A minibinder against all trans-polyprenyl-diphosphate synthase PDSS1

The starting design is a 69-residue, three-helix minibinder that sits on a mostly helical face of PDSS1. All structures and binding effects described here are computed, not measured.

Target: VLQELLVSKAEFTDICSYYFDGKGKAIRPMIVVLMARACNAHHNDSREMLLGQRSIAMIAEMIHTASLVHDDVLDDSDTRRGKTTVNRIWGERMAILVGDFILSVSSMALARIGNSAVVSILSQVIEDLVRGEFMQLGSKDDESERFAHYLEKTFKKTASLIANSCKAVSILGSSDPEVHEIAYQYGKNVGIAFQLIDDVLDFTSCANQLGKPAAADLKLGLATGPVLFACQQFPELNALIMRRFSLAGDVERAWQYVLQSDGVQQTTYLAQQYCNEAIRQISKLQPSPERNALIQLTEIVLTREK

Starting design: MTIAEFIKMYARELFGGEEDKGYVRQLIEIARQMIRKVREEAPKMDPEEAKEMTDFLQEQIEFMQEMLQ

Modelled complex:
């Protein structure tokens, strides 16, 4: 099913972001296109994408690309997925300018759609991205509050764009508020799962022949799911989290604690729970090849190595 | 693809119709305003950096002017 739908790849590949260089799956455009078609099919015979729905897929990818360009400036990053970042190629002022121009194009495209609900929904994404970048975990003393905070940050940073893009295309494709909520919840849950697996991969993917993981999040001072679960077994991690791994040896020490814990397994299990909820939500739509593809996509999210 | 190519591809797809020319004209004006701001700040920055910024925006303007034809 998913492979058959990918035969119309011309619609997807032109949407690919700058940072993906065509090697990986364009997961966000794929979700948005499949969701649009599934929602269109739910109450009528046509699965054909509307012009506005195609625009939303493009707008979402533009917002995503701008956020990556700006985040790399904020994080002082040199590379992203093996490419030199825009801020390292051209400098910080140029990177900010480019990101701002992309957002201007996307704003005009939103105005062109002419749907006030769609504009409001996608404007919420921009607010969420900004708020997510300024959320800090180190100020939370209670473990359950720390996890709730981490999941909120994960939603704002990653899942909000997917959830709200799914909702936006569903609004154009259906008048049924239940369909809009199904689309939103699918996108939210799969988006959170996607980021949780991304956080796992930062610990499990080998960066060199010496077997060391990238641990990029730790080097940026970020405590993600594997670390937060490991902290339940190794309370010594709390001090490292609170100082953002800033002392010599902190990154290596935190990594060793994660290896000795079940943190990776627990984060993966949590991602599975979010995927199960995404499946439960999308299963409420009438059967279609696109609905089945959205179900299959949750397995791809869970088992991906990149 | 370069980021400039990315922007041009999406602008062509999003604003390719006759009814969209008003939005294209607004984008041209936004780019011109950004150029003016860069020029106001240019004495405080590396001259090559300022040139690269205005060159990028001018390239976008020229592409969008072609879309209006």
């Amino acid at each position: 099913v998913l492979q058959e739908l990918l035969v119309s790849k011309a619609e997807f590949t032109d949407i690919c972001s700058y940072y993906f260089d065509g090697k990986g799956k364009a997961i966000r455009p794929m979700i948005v296109v499949l969701m649009a078609r599934a929602c269109n099919a739910h109450h009528n015979d046509s699965r054909e994408m509307l012009l506005g729905q195609r625009s939303i897929a493009m707008i979402a990818e533009m917002i995503h690309t701008a956020s990556l360009v700006h985040d790399d400036v904020l994080d002082d990053s040199d590379t992203r997925r093996g490419k030199t970042t825009v801020n390292r190629i051209w400098g910080e002022r140029m990177a900010i300018l480019v990101g701002d121009f992309i957002l201007s194009v996307s704003s005009m495209a939103l105005a062109r759609i002419g749907n006030s609900a769609v504009v409001s929904i996608l404007s919420q994404v921009i607010e969420d991205l900004v708020r997510g970048e300024f959320m800090q975990l180190g100020s939370k003393d209670d473990e359950s509050e720390r996890f709730a905070h981490y999941l909120e940050k994960t939603f704002k940073k990653t899942a909000s764009l997917i959830a709200n893009s799914c909702k936006a295309v569903s609004i154009l494709g259906s008048s049924d508020p239940e369909v809009h909520e199904i689309a939103y919840q699918y996108g939210k849950n799969v988006g959170i799962a996607f980021q949780l697996i991304d956080d796992v991969l930062d610990f499990t993917s080998c960066a060199n022949q010496l077997g060391k993981p990238a641990a990029a999040d730790l080097k940026l001072g970020l405590a993600t799911g594997p670390v937060l679960f490991a902290c339940q077994q190794f309370p010594e991690l709390n001090a490292l989290i609170m100082r953002r791994f800033s002392l010599a040896g902190d990154v290596e020490r935190a990594w060793q604690y994660v290896l000795q814990s079940d943190g990776v397994q627990q984060t993966t299990y949590l991602a599975q729970q979010y995927c199960n909820e995404a499946i439960r939500q999308i299963s409420k739509l009438q059967p279609s090849p696109e609905r089945n593809a959205l179900i299959q996509l949750t397995e791809i999210v869970l088992t991906r190595e990149k | 693809m370069t980021i400039a190519e990315f922007i041009k591809m999406y602008a062509r797809e999003l604003f390719g119709g006759e009814e969209d020319k008003g939005y294209v004209r607004q984008l041209i004006e936004i780019a011109r305003q950004m150029i003016r701001k860069v020029r106001e700040e240019a004495p405080k920055m590396d001259p090559e950096e300022a040139k690269e910024m205005t060159d990028f925006l001018q390239e976008q303007i020229e592409f969008m002017q072609e879309m209006l034809q």

Binder helix 1 lays hydrophobic side chains across target M58, M62, F101 and I102, and helix 2 follows the target from L97 to R112. Helix 3 covers target R93, M94, L97 and V98. Binder E13, D20 and E49 form salt bridges with target R54, R112 and R93, respectively. Each mutant below makes one or two swaps in the binder and is compared with the best design so far.

1. F6S/M53V, placed in the starting design, is predicted to be very unfavorable to binding. Binder F6 rests against target M62 and T65, and binder M53 against target R93, M94 and L97. The mutant has no reliable pose. Both swaps remove hydrophobic bulk, and either could be responsible.

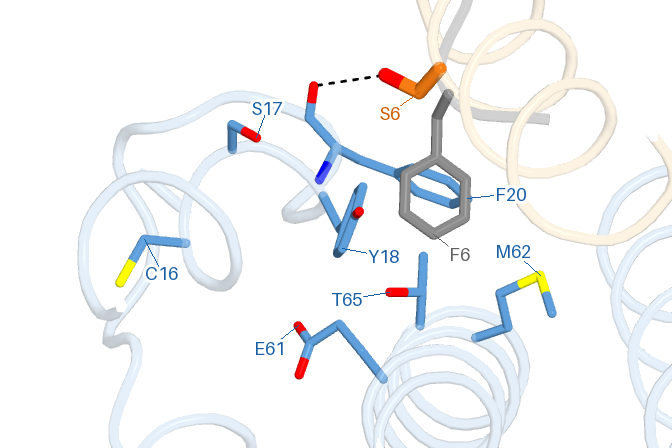
F6S near target Y18, M62 and T65, with the old side chain gray, the new one orange and target residues blue. These views use one predicted model apiece and draw its polar contacts as dashes; some don't hold up in repeat predictions, and the text doesn't count them.

2. For Y23R, the prediction is weaker binding. Arginine keeps the tyrosine's contacts with target A111 and R112 and adds M108, so lost contact is not the explanation. A positive charge beside target R112 may be the cost.

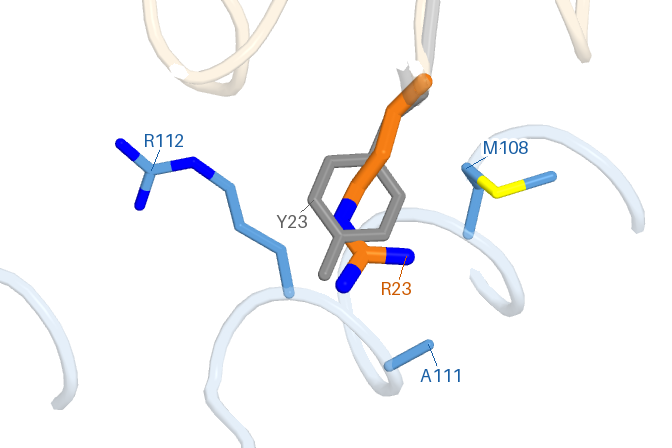
Y23R beside target M108, A111 and R112.

3. Our model estimates that L14Y greatly diminishes binding. Binder L14 nestles among target S55, M58, M62 and A109, with a backbone hydrogen bond to target R112. The mutant cannot be placed with confidence, plausibly because the space is too tight for a ring tipped with a hydroxyl.

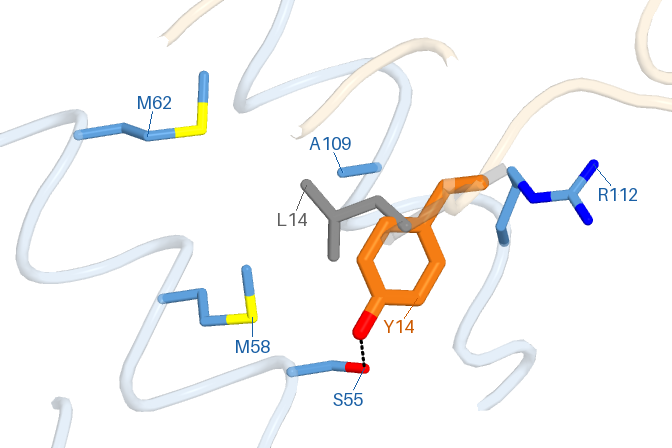
L14Y among target S55, M58, M62, A109 and R112.

4. Y23A/M53S seems, by computation, unfavorable to binding. Binder A23 touches target M108 in place of A111 and R112, and binder S53 only grazes target M94 and L97. Binder E49 trades its salt bridge with target R93 for a hydrogen bond to that residue's backbone, and the backbone hydrogen bond to target R112 passes from binder L14 to E19. Thinner packing is a likely cause, though neither swap is isolated.

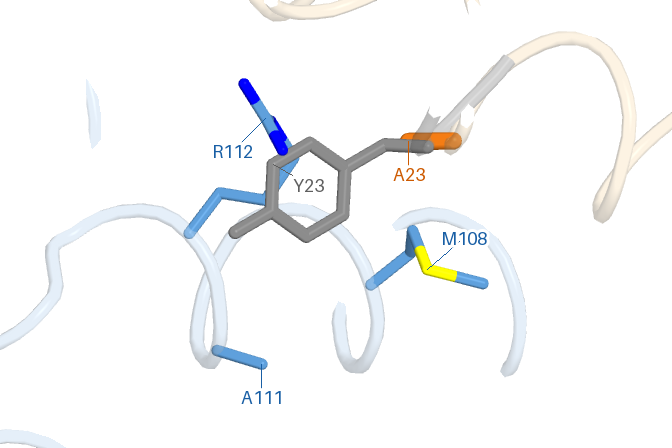
Y23A beside target M108, A111 and R112.

5. For L14I/L27T, the computed call is much weaker binding, and no dependable pose emerges. Binder L27 lies against target S104, V105 and M108, where threonine would be shorter and more polar. Both new residues branch next to the backbone, which helices tolerate less well than leucine, so either swap may contribute.

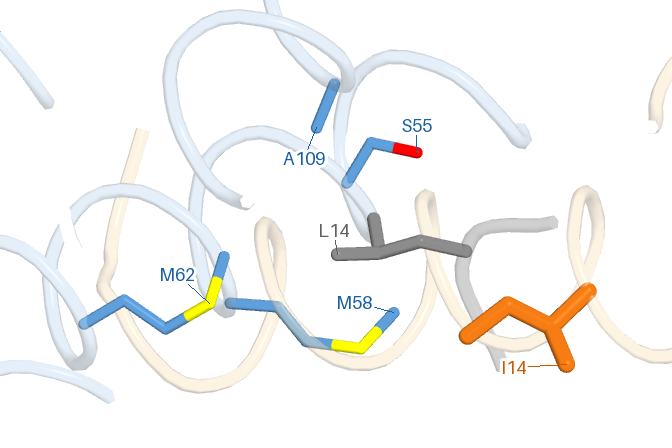
L14I laid onto the earlier pose, with target S55, M58, M62 and A109.

6. The model estimates that Y10M/Y23N leaves binding about the same. Binder M10 keeps contact with target I15, M58 and M62 but gives up E61 and the tyrosine's hydrogen bond to the I15 backbone. Binder N23 touches only target M108. Neither tyrosine appears essential, although the swaps could offset each other. The starting design remains the best so far.

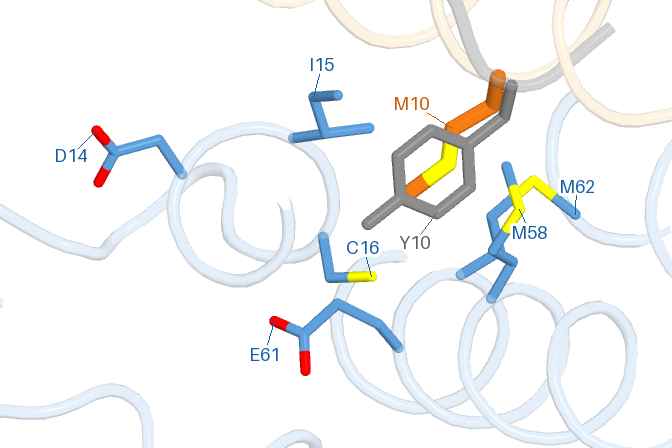
Y10M near target I15, M58, E61 and M62.

7. F6W is predicted to be highly favorable to binding. Tryptophan retains target M62 and T65, reaches Y18 and I102, and hydrogen-bonds to the backbone of target C16. Binder F56 also gains contact with target F101. The larger ring probably fills the site better, and it brings an NH donor that phenylalanine lacks. This mutant becomes the best design so far, and W6 is carried forward.

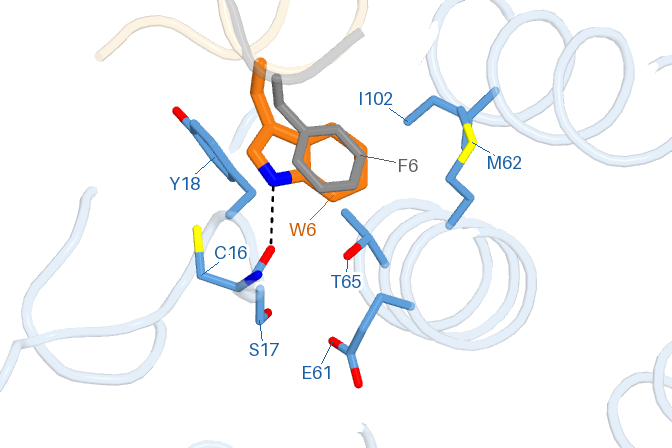
F6W among target C16, Y18, M62, T65 and I102.

8. For W6T/M34I, the prediction is sharply weakened binding. Threonine is too short to replace the tryptophan's contacts, and the second swap alters a methionine lying on target L97 and F101. Losing the ring is a plausible cause, but without a trustworthy pose or separate swaps it cannot take all the blame.

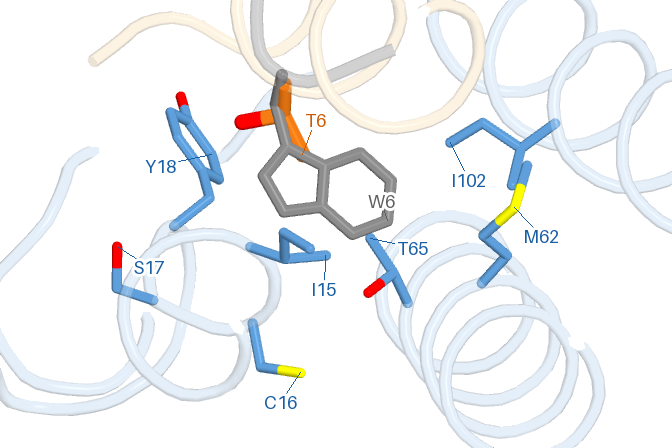
W6T near target C16, Y18, M62, T65 and I102.

9. Our model estimates that E13Y diminishes binding severely. Binder E13 touches target M58 and pairs with target R54, despite the like charge of target D14 nearby. The mutant finds no convincing pose, which suggests that the salt bridge is worth more than relief from that repulsion, or that the ring fits poorly.

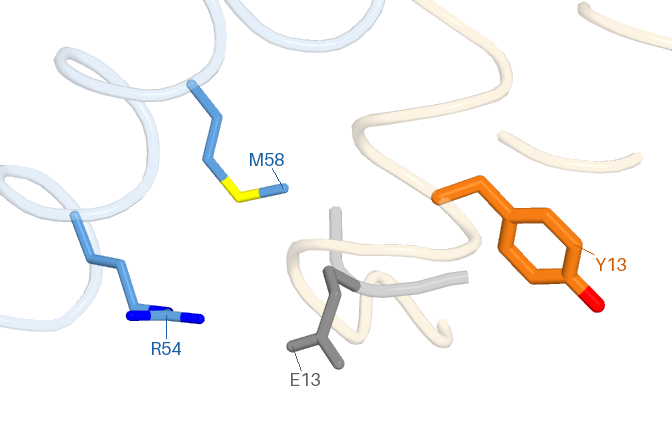
E13Y laid onto the earlier pose, with target R54 and M58.

10. Y23L/M34W, placed in the best design so far, looks very unfavorable to predicted binding. Binder Y23 covers target M108, A111 and R112, and binder M34 meets target L97 and F101. Tryptophan may crowd the latter site and leucine may leave the former exposed, but the pose is too uncertain to tell.

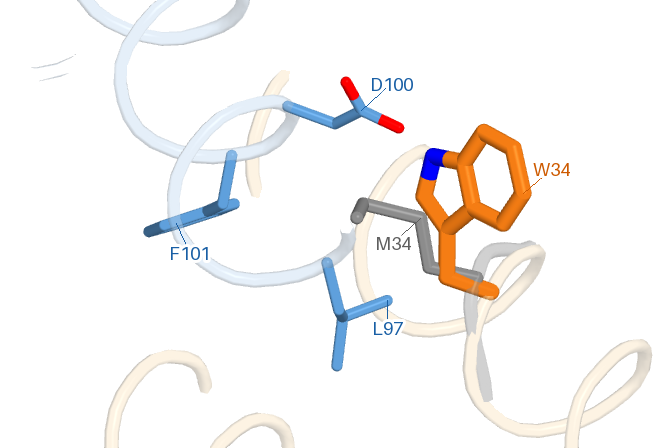
M34W laid onto the earlier pose, with target L97, D100 and F101.

11. For F15L/D20I, the computed call is far weaker binding, with no reliable placement. Binder F15 presses against target M108, A109 and R112, while binder D20 forms a salt bridge with that arginine. The pair removes both an aromatic neighbor and a countercharge from target R112, and either loss could matter.

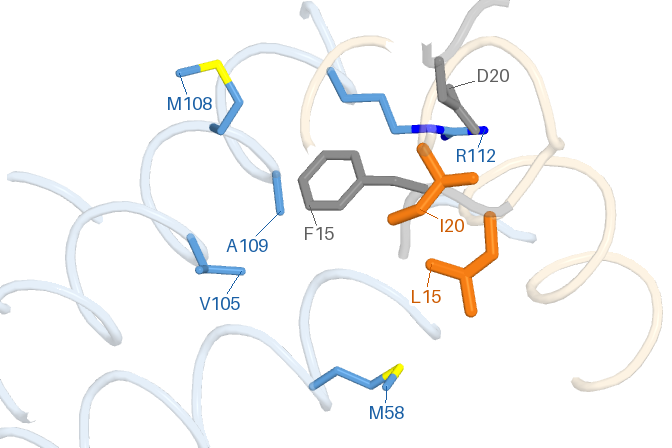
F15L/D20I laid onto the earlier pose, with target M108, A109 and R112.

12. The model estimates that M53W greatly reduces binding. The flexible methionine fits along target R93, M94 and L97, where a broad, rigid ring may not. The mutant yields no credible pose to confirm this.

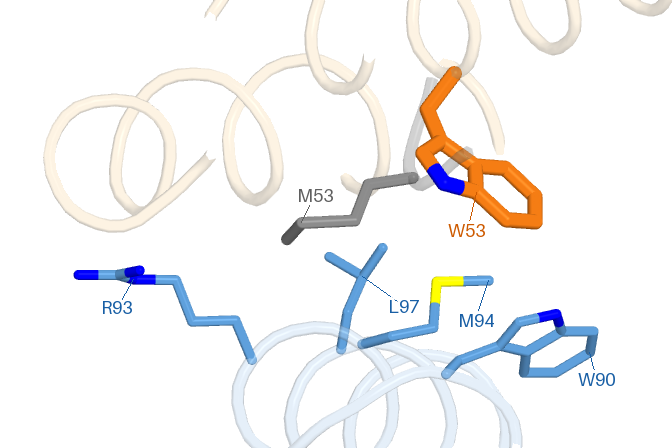
M53W laid onto the earlier pose, with target W90, R93, M94 and L97.

13. I3Y appears strongly unfavorable to modelled binding. Isoleucine sits among target Y18, W90, V98 and I102, whereas tyrosine touches only target T65. Binder W6 also loses target Y18, and binder Y10 loses target E61. The longer side chain probably cannot enter the hydrophobic site and unsettles helix 1.

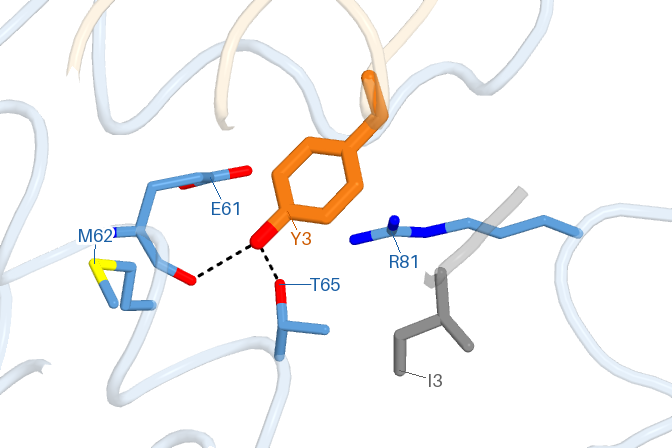
I3Y with the old binder laid onto the new pose, near target E61, M62, T65 and R81.

14. For L57G, the prediction is much weaker binding, without a well-defined pose. Binder L57 contacts target L97. Glycine removes that side chain and favors helices poorly, so the damage may extend to helix 3 itself.

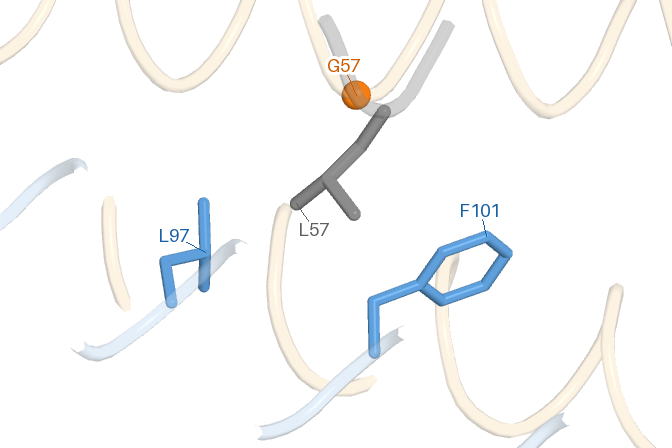
L57G laid onto the earlier pose, with target L97 and F101.

15. Our model estimates that E49F cuts binding sharply. Binder E49 lies against target R93 and pairs with its charge, which phenylalanine cannot do. The mutant's position is unresolved, but the missing salt bridge is a likely cause.

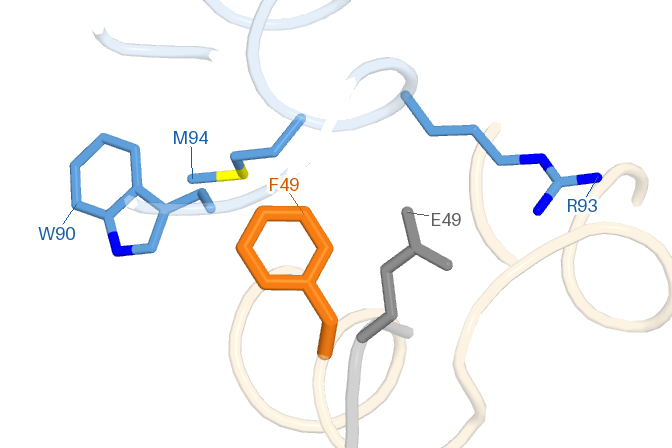
E49F laid onto the earlier pose, with target W90, R93 and M94.

16. Y10M/A11I, placed in the best design so far, is predicted to favor binding. Binder M10 keeps target M58 and M62, giving up E61 and a hydrogen bond that in this design goes to the target C16 backbone. Binder A11 has no steady target contact, whereas I11 reaches target F101 and V105. The added hydrophobic packing may explain the gain, though A11I is never tested alone. Both swaps are carried forward.

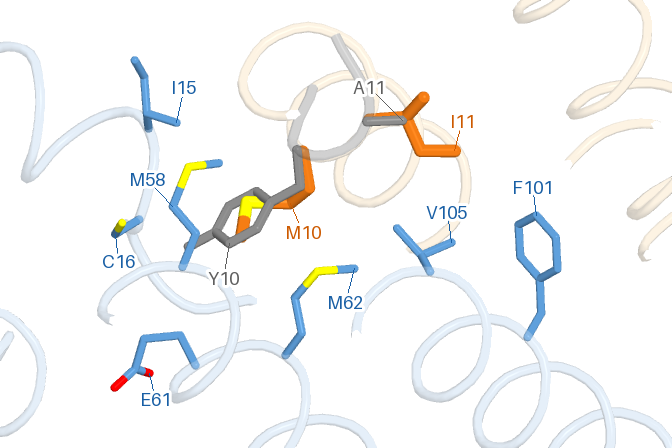
Y10M/A11I near target C16, M58, M62, F101 and V105.

17. For L27Y, the computed call is greatly weakened binding. Tyrosine keeps target V105 and M108, adds F101 and S104, and hydrogen-bonds to S104 and the backbones of F101 and V105. Binder I3 gains target I102 and binder F56 gains target W90, while binder I11 loses target F101. These contacts, mostly gains, do not readily explain the result.

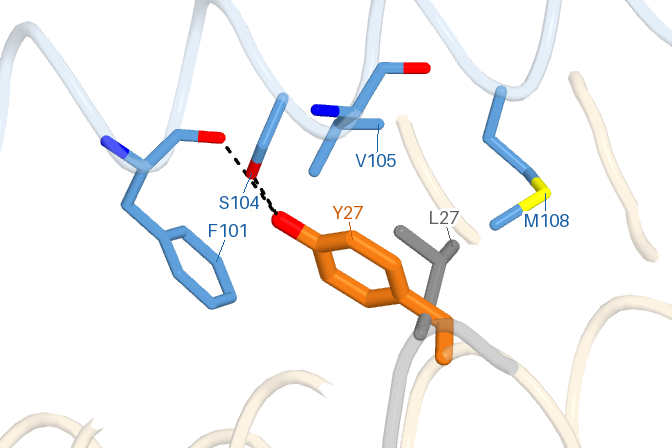
L27Y beside target F101, S104, V105 and M108.

The best design overall is mutant 16, which carries F6W/Y10M/A11I. It is predicted to bind far better than the start, and its interface is modelled with confidence.

Final design: MTIAEWIKMMIRELFGGEEDKGYVRQLIEIARQMIRKVREEAPKMDPEEAKEMTDFLQEQIEFMQEMLQ

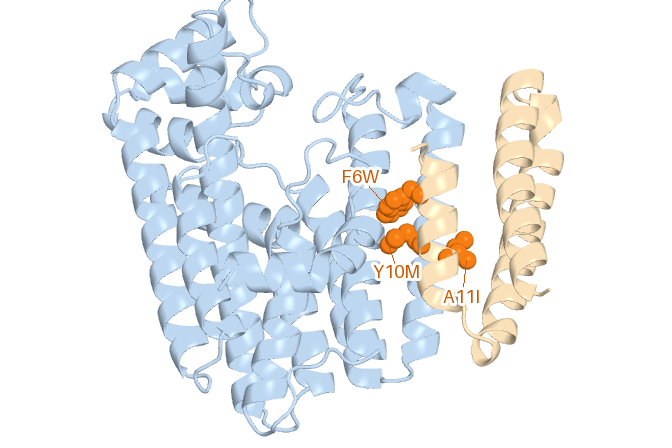
The whole final complex, with the target pale blue, the binder pale orange and the F6W/Y10M/A11I side chains as orange spheres.

The predictions favor a closely fitted hydrophobic interface bordered by acidic residues. The clearest preference is tryptophan at binder position 6, covering target M62, T65 and I102 and hydrogen-bonding to the nearby target backbone, at S17 in the final model. Binder M10 and I11 are favored as a pair, the first on target M58 and M62 and the second on F101 and V105.

The predictions also favor keeping aliphatic or flexible side chains at binder I3, L14, L27, M53 and L57, and the acids E13 and E49 opposite target R54 and R93. Binder F15, D20 and M34 look worth keeping too, though the evidence comes only from paired swaps. Aromatic bulk does not help everywhere: the rings tried at binder positions 3, 13, 14, 27, 49 and 53 all sharply lower predicted binding, even the one that adds hydrogen bonds. Glycine at binder position 57 and arginine at 23, beside target R112, are also disfavored.